# Weighing side-chain changes in a minibinder against a polyketide cyclase family protein

The target was an Actinomycetes protein of the polyketide cyclase / dehydrase and lipid transport family.

Target sequence: MPHSFSADSDASVDVAWALVSRPSRWPEWAPHVRGAWGLGSPEVQAGRRGAARLLWVVPVPASISAKTPGRSWTWRVGPTTLDHVVEPYGAGSRITMTMSAPGPLDSVLAVTYGPVVRTLVRRLARVAGER

Starting 79-residue binder: HKMTKKEVIEMSNKLYELDDKEGGEALSDDVFNKVSSFFLSEDMKNYIINRLKKLKPDSEDAKIEIGTLKTLLIIKDYS

In silico complex, binder last:
Amino acid sequence: MPHSFSADSDASVDVAWALVSRPSRWPEWAPHVRGAWGLGSPEVQAGRRGAARLLWVVPVPASISAKTPGRSWTWRVGPTTLDHVVEPYGAGSRITMTMSAPGPLDSVLAVTYGPVVRTLVRRLARVAGER
Amino acid sequence: HKMTKKEVIEMSNKLYELDDKEGGEALSDDVFNKVSSFFLSEDMKNYIINRLKKLKPDSEDAKIEIGTLKTLLIIKDYS
């Protein structure tokens, strides 16, 4: 069962989109991420596979499974799927990340990674609004 | 046999240097397989476990790191 986390930002969709879709911008809001290899540049691109560079030392294999330019993109990391959506909301934007995994793994990841995703969505919204 | 902490860090840096050769495009099958094998290795699992032992959840950044490392172990075991 998917687990969704949302946050609202004063920033426009375009500002939020740039922060979430461009691997070079990920360190601005995700303190454990240092970039990515082979997922696309300047934005992630559907069909690409590569790796996220976590904690300076851990290259995590990933593939980009879907993208709607300016609005959403999805990646798979092992059995986990994480979707990223930005959309207009009031005078600003709403950012939503949805996490899922097969079978009972979904519930385990909701406990271990869900709090991280919730925090990262809130940080992205805040950092976008400060731009 | 087993890689030390220093050797794990050195391997990660070597794999990072391969990115410059790919020019930001999709990774070749060979490079992707090397990255995947390194991620799935017992040496990487041990590195993550040892890093987790040293972390306290005393800041938001630390909680993010802890949750991420626990998740990576789950992903590795599922694979």
């Amino acid at each position: 069962m998917p687990h969704s986390f949302s946050a609202d930002s004063d920033a426009s969709v375009d500002v939020a989109w740039a922060l979430v879709s461009r691997p070079s911008r990920w360190p601005e809001w995700a303190p454990h991420v240092r970039g990515a290899w082979g997922l696309g540049s300047p934005e992630v691109q559907a069909g690409r596979r590569g790796a996220a560079r976590l904690l300076w030392v851990v290259p995590v294999p990933a593939s980009i499974s879907a993208k709607t330019p300016g609005r959403s993109w999805t990646w798979r990391v092992g059995p986990t799927t994480l979707d990223h959506v930005v959309e207009p909301y009031g005078a600003g934007s709403r950012i939503t990340m949805t996490m899922s995994a097969p079978g009972p793994l979904d519930s385990v990841l909701a406990v271990t990674y869900g709090p991280v995703v919730r925090t990262l969505v809130r940080r992205l919204a805040r950092v976008a609004g400060e731009r | 046999h087993k890689m030390t902490k220093k050797e794990v860090i050195e391997m990660s840096n070597k794999l990072y240097e391969l990115d410059d050769k790919e020019g930001g495009e999709a990774l070749s099958d060979d490079v992707f397989n090397k990255v995947s094998s390194f991620f799935l290795s017992e040496d990487m699992k041990n590195y993550i476990i040892n890093r987790l032992k040293k972390l306290k959840p005393d800041s938001e950044d630390a909680k993010i790191e802890i949750g991420t490392l626990k998740t990576l172990l789950i992903i590795k075991d599922y694979s």

The binder's first three helices lay against the target's strands around Trp37 and Val57 to Pro61. Its fourth helix ran along the target helix spanning Leu105 to Arg123 and reached the neighbouring loops.

All structures and shifts in binding described here were computed, not measured. Each variant was built on and compared with the baseline, the best design up to that point. Residues belong to the binder unless marked as the target's.

## 1. Val35Glu and Ile75Glu

Val35 in helix 2 touched target Pro59, and Ile75 in helix 4 touched target Pro79. This variant was predicted to bind far more weakly than the baseline. Glu75 still met its proline, but Glu35 only grazed its own. Charge probably suited these nonpolar surfaces poorly, though either change could have been responsible.

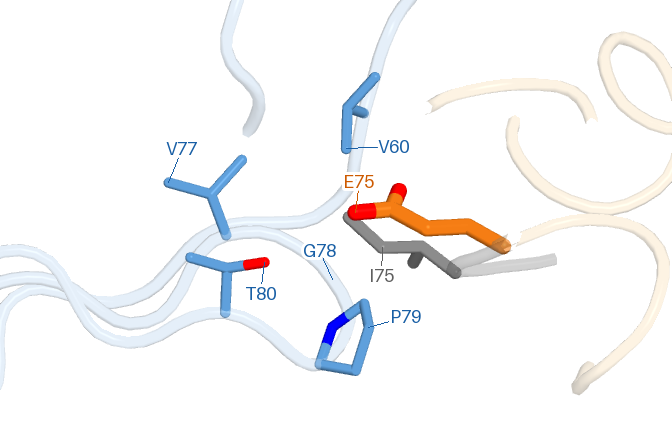
Ile75Glu, with the old side chain gray, the new one orange, and target residues including Val77 and Pro79 blue. Here and below, any dashes link polar atoms that lie close in one sampled model; the text counts only contacts that most of the models share.

## 2. Ala26Glu

Ala26, in a loop, rested against target Arg48. Predicted affinity after Ala26Glu stood level with the baseline's. Glutamate touched the same arginine without forming a salt bridge, suggesting that nearby opposite charges need not help.

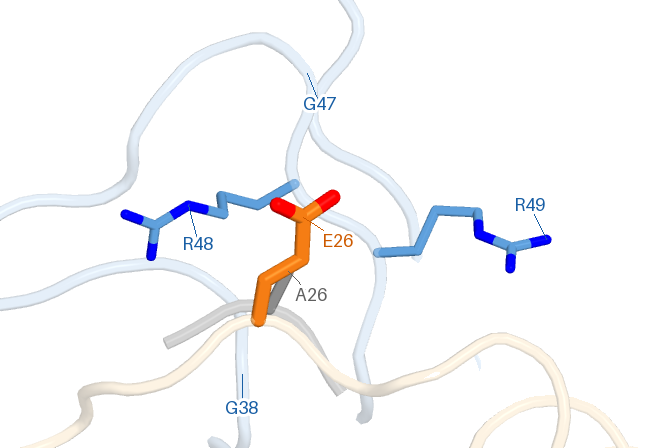
Ala26Glu with target Arg48 and Arg49.

## 3. Asp19Met

Asp19 in helix 1 lay against target Trp37. Carrying Asp19Met, the binder was predicted to bind better, and it became the baseline. Methionine kept that contact and added target Ala51, probably suiting both nonpolar residues better than a carboxylate had. Tyr16 also gained hydrogen bonds to the target backbone.

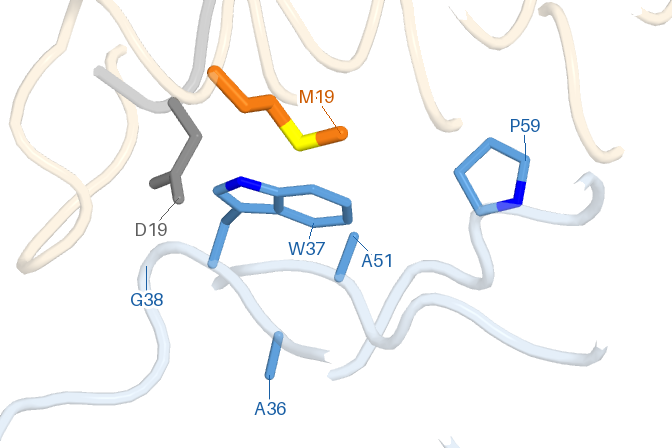
Asp19Met with target Trp37 and Ala51.

## 4. Tyr16Ile and Phe32Tyr

Tyr16 in helix 1 touched target Trp37, Arg53, Trp56, Val57 and Pro59, and hydrogen-bonded to the target backbone from Trp56 to Val58. Phe32 in helix 2 covered target Arg49, Gly50 and Pro61. This variant was computed to bind as strongly as the baseline. Tyr32 preserved its position's contacts, whereas Ile16 kept only target Trp37 and Arg53, so the backbone bonds seemed dispensable here.

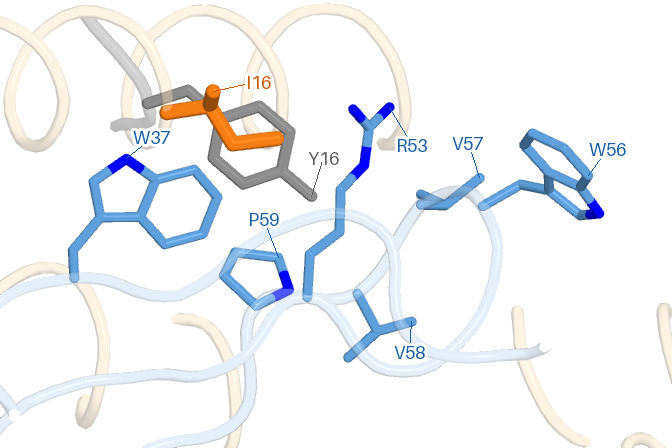
Tyr16Ile with target Trp37, Arg53 and Trp56.

## 5. Val35Glu

Val35 sat against target Pro59. Modelled affinity after Val35Glu alone fell far below the baseline's. The binder shifted, bringing Glu35 to target Pro79 and Pro102. The original site probably could not accommodate a charge that needed water around it.

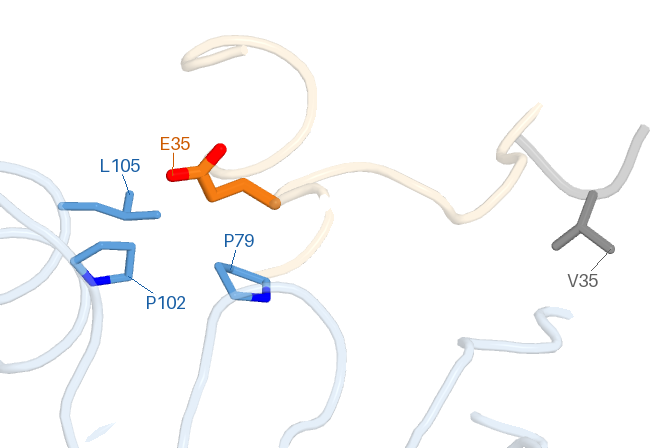
Val35Glu with target Pro79, Pro102 and Leu105, the old binder laid onto the new pose.

## 6. Tyr16Gln and Ile64Lys

Tyr16 bonded to the target backbone, while Ile64 in helix 4 touched target Pro31, His32 and Thr119. Carrying both changes, the binder was expected to bind like the baseline. Gln16 and Asn13 hydrogen-bonded to target Arg53, Lys64 lay against target Val116 and Thr119, and Glu60 lost its salt bridge to target Arg123. Gains may have offset losses.

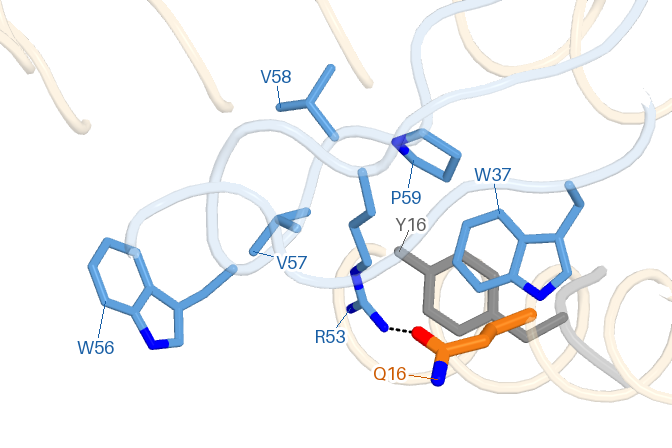
Tyr16Gln with target Trp37, Arg53 and Val57.

## 7. Ser12Ile and Ile75Tyr

Ser12 in helix 1 hydrogen-bonded to the backbone of target Val57, and Ile75 touched target Val77 and Pro79. This variant was predicted to bind as strongly as the baseline. Ile12 traded the hydrogen bond for contact with target Val58. Tyr75 reached further, to target Gly78 and Leu109, and bonded to target Thr80. Contacts lost by Ile9 and Tyr16 perhaps cancelled any benefit.

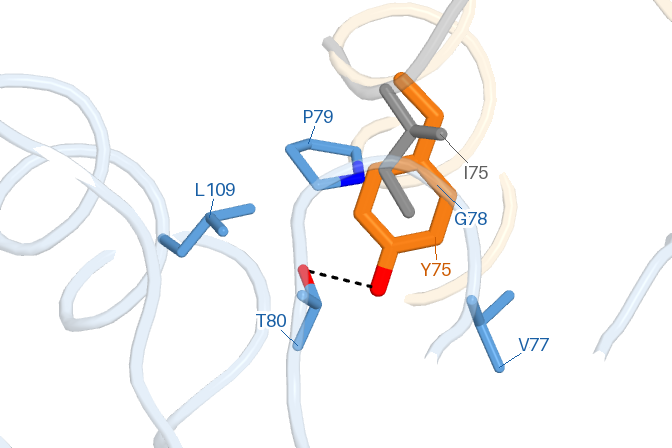
Ile75Tyr with target Pro79, Thr80 and Leu109.

## 8. Ser12Met

Ser12 both touched and bonded to target Val57. Computed affinity after Ser12Met stayed level with the baseline's. Methionine lay across target Val57 and Val58, and this nonpolar contact may have compensated for the lost hydrogen bond.

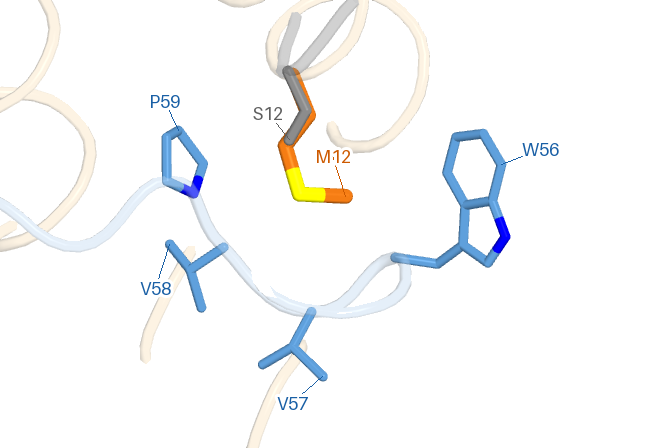
Ser12Met with target Val57 and Val58.

## 9. Tyr16Phe and Ala26Asp

Tyr16 bonded to the target backbone, while Ala26 now only brushed target Gly38 and Arg48. With both changes, the binder was predicted to bind like the baseline. Phe16 kept the ring's contacts without the hydrogen bonds, and Asp26 formed a salt bridge with target Arg48. Neighbouring loop residues lost backbone bonds, possibly offsetting that bridge.

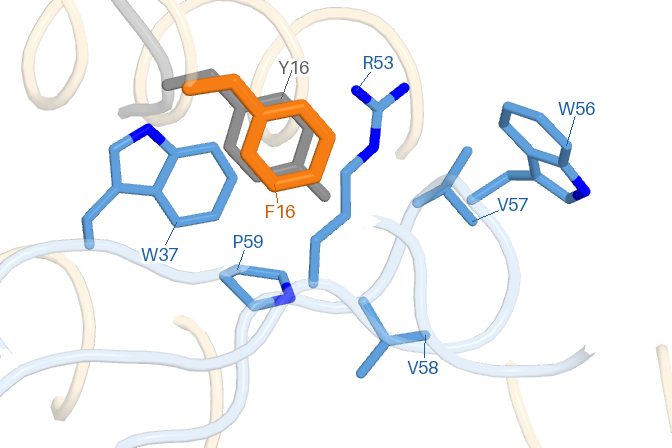
Tyr16Phe with target Trp37, Trp56 and Pro59.

## 10. Ser12Glu and Lys70Gly

Ser12 bonded to target Val57, whereas Lys70 in helix 4 had no lasting target contact. This variant was computed to bind more weakly than the baseline. Glu12 touched target Val57 and Pro59 without the hydrogen bond, and Gly70 stayed clear of the target. Charge on a nonpolar surface, a helix loosened by glycine, or both could explain the loss.

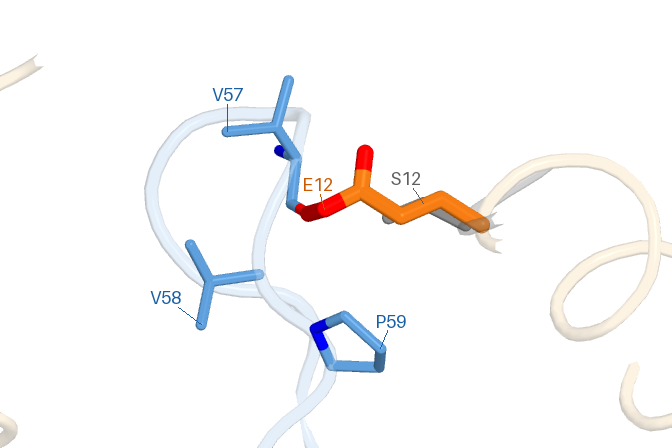
Ser12Glu with target Val57, Val58 and Pro59.

## 11. Tyr16Gln

Tyr16 spanned the target surface between Trp37 and Pro59. Predicted affinity after Tyr16Gln alone matched the baseline's. Glutamine touched target Trp37 and, along with Asn13, hydrogen-bonded to target Arg53, which may have replaced tyrosine's backbone bonds.

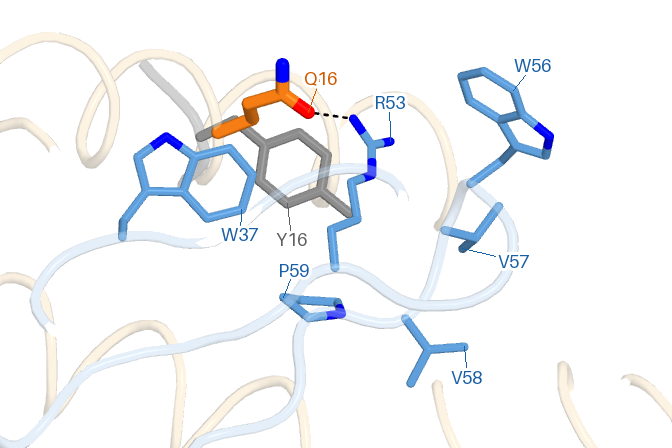
Tyr16Gln with target Trp37, Arg53 and Pro59.

## 12. Asp29His

Asp29 in helix 2 formed a salt bridge with target Arg49. Carrying Asp29His, the binder was expected to bind like the baseline. Histidine hydrogen-bonded to the same arginine, so a polar partner apparently sufficed.

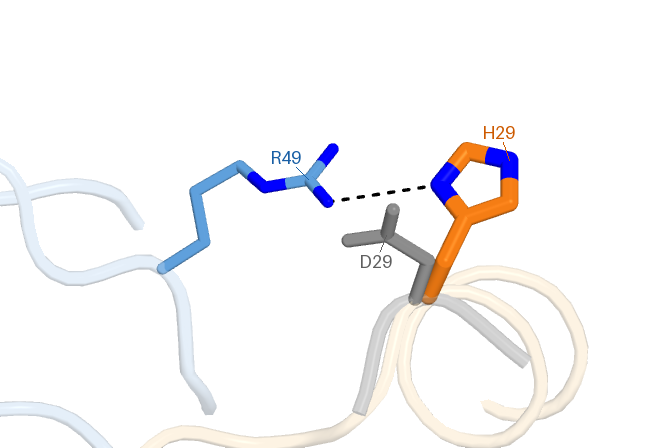
Asp29His with target Arg49.

## 13. Glu60Ala

Glu60 in helix 4 touched target Thr119 and formed a salt bridge with target Arg123. This variant was predicted to bind as strongly as the baseline. Alanine scarcely reached the arginine. The bridge probably contributed little, as is common where water competes for charges.

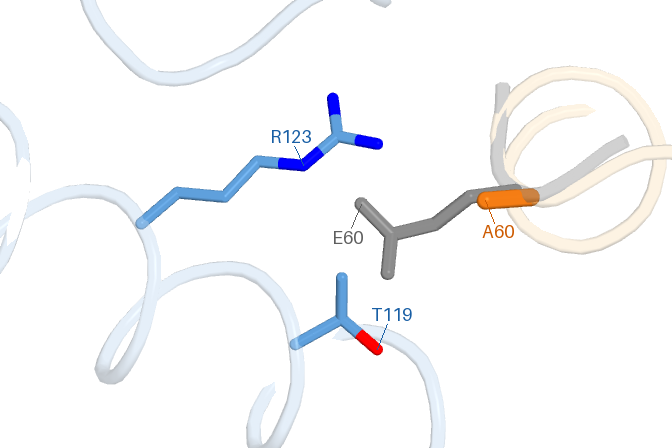
Glu60Ala with target Thr119 and Arg123.

## 14. Tyr16Ala

Tyr16 touched target Trp37, Arg53 and the stretch from Trp56 to Pro59. Modelled affinity after Tyr16Ala stood level with the baseline's. Alanine retained only target Trp37, but Ser12 and Asn13 gained hydrogen bonds to target Arg53, perhaps making up for the missing ring.

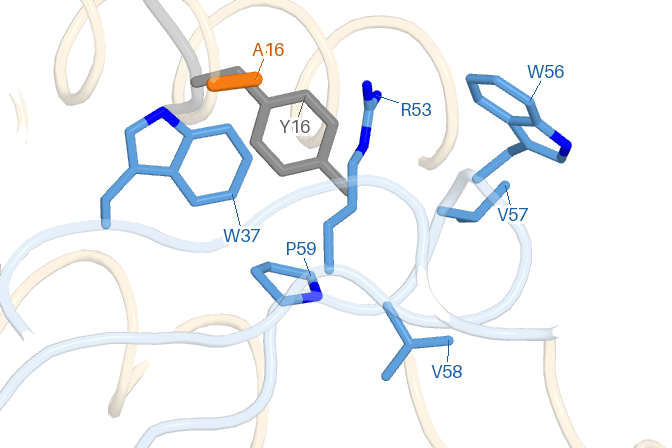
Tyr16Ala with target Trp37, Arg53 and Trp56.

## 15. Glu25Gly and Asp61Phe

The loop backbone at Glu25 bonded to target Gly40 and Arg48. Asp61 in helix 4 touched target Pro31 and formed a salt bridge with target Arg123. Carrying both changes, the binder was predicted to bind better, and it became the baseline. Gly25 lost the backbone bonds, while Phe61 gave up the bridge and settled against target Pro31, His32 and Trp56. Packing among these rings was a plausible cause, but neither change was tested alone.

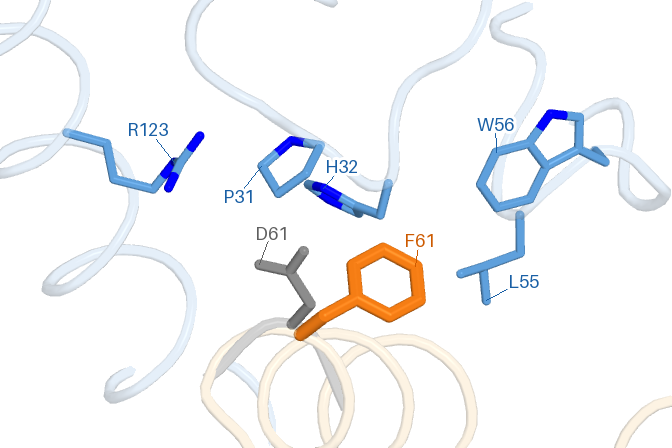
Asp61Phe with target Pro31, His32, Trp56 and Arg123.

## 16. Leu27Tyr

Leu27, in the loop, lay over target Gly38 and Gly50. This variant was computed to bind more weakly than the baseline. Tyrosine left target Gly50 and hydrogen-bonded to target Arg48, which Ala26 no longer touched. The rigid ring probably fitted the glycine surface less well than leucine.

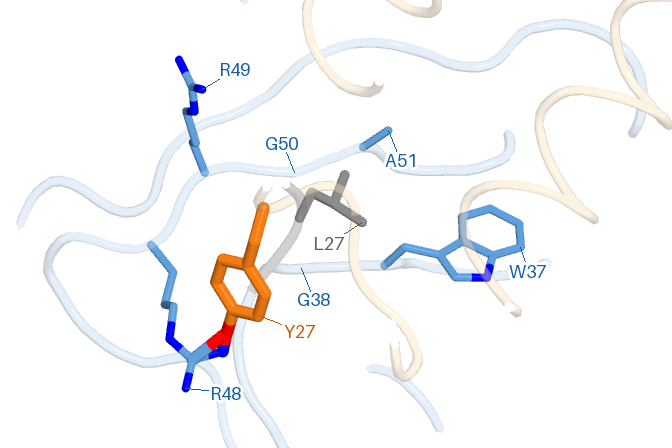
Leu27Tyr with target Gly38, Arg48 and Gly50.

## 17. Tyr16Gln

Tyr16 still bonded to the target backbone and touched target Trp37, Arg53, Trp56 and Pro59. Predicted affinity after Tyr16Gln stood below that of the current baseline. Glutamine again bonded to target Arg53, much as when the change had been neutral, so its contacts did not explain the difference. Tyrosine may have mattered more once Phe61 also touched target Trp56.

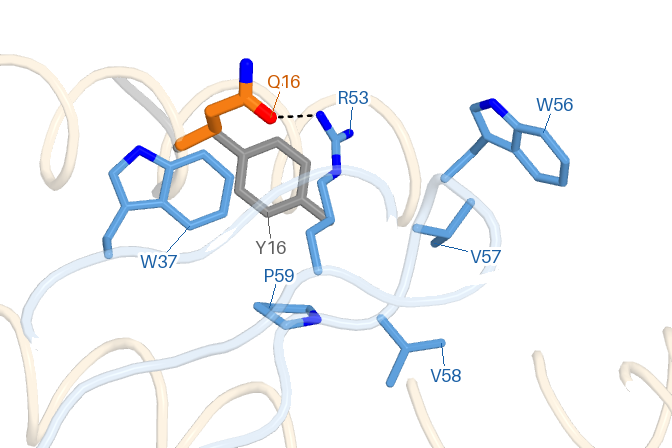
Tyr16Gln with target Arg53, Trp56 and Val58.

## 18. Phe32Asn and Phe39Lys

In helix 2, Phe32 covered target Arg49, Gly50 and Pro61, and Phe39 covered target Val58, Val60 and Pro61. With both changes, the binder was expected to bind far worse than the baseline. Asn32 kept only target Arg49, and Lys39 made no stable contact. Uncovering this hydrophobic strand was the likely cause, though each change's share remained unknown.

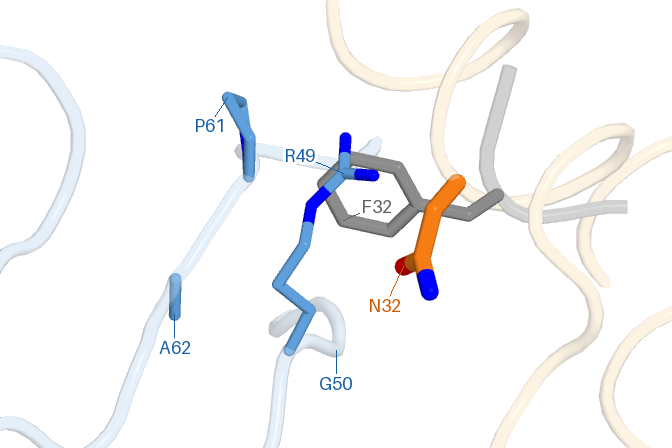
Phe32Asn with target Arg49, Gly50 and Pro61.

## 19. Val35Met and Leu72Tyr

Val35 touched target Pro59, and Leu72 in helix 4 touched target Leu54 and Val60. This variant was predicted to bind far more weakly than the baseline. Met35 added target Ala51 and Pro61, but Tyr72 lost its hold on the target. One or both larger side chains may have crowded a close fit.

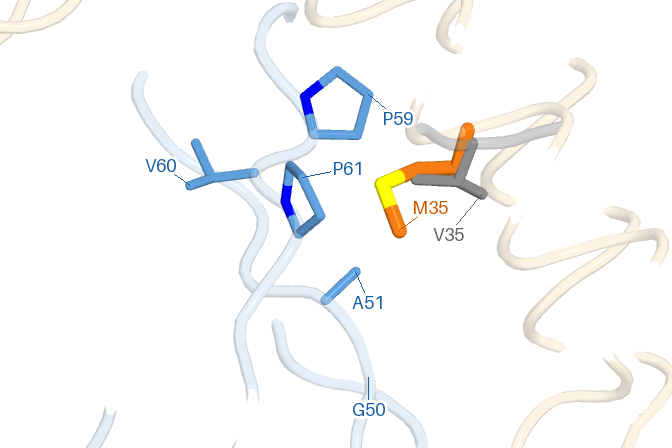
Val35Met with target Ala51, Pro59 and Pro61.

## The final design

The best design was variant 15, carrying Asp19Met, Glu25Gly and Asp61Phe. It was predicted to bind far better than the start, with a confidently modelled interface.

Final sequence: HKMTKKEVIEMSNKLYELMDKEGGGALSDDVFNKVSSFFLSEDMKNYIINRLKKLKPDSEFAKIEIGTLKTLLIIKDYS

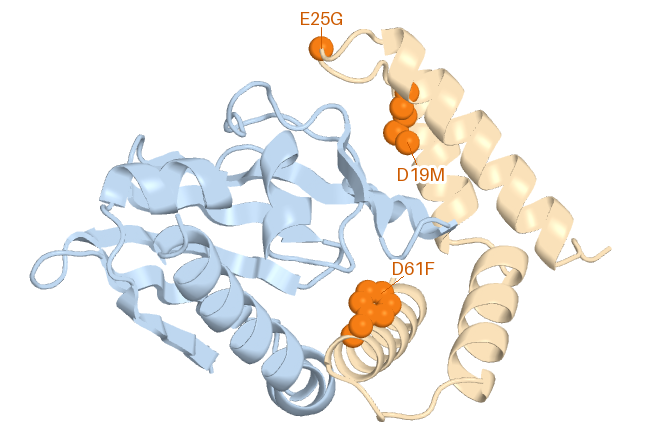
The final complex, with the target pale blue, the binder pale orange, and side chains that differ from the start as orange spheres.

## What this target wants from a binder

The predictions favored closely fitting nonpolar side chains along target Val58 to Pro61. The evidence was clearest for Val35, while support for Phe32, Phe39 and Leu72 came from paired changes. They also favored methionine at 19 against target Trp37 and Ala51, leucine at 27 over the target glycines, and phenylalanine at 61 together with glycine at 25. With that pair present, tyrosine was preferred to glutamine at 16, so a change tolerated on one baseline deserved retesting on the next.

Salt bridges at 26, 29 and 60 appeared to matter little, and larger uncharged side chains at 12 and 75 brought no predicted gain. The predictions argued against glutamate at 35 and tyrosine at 27. Among paired changes, they disfavored polar residues at 32 and 39, extra bulk at 35 and 72, and glutamate at 12 with glycine at 70.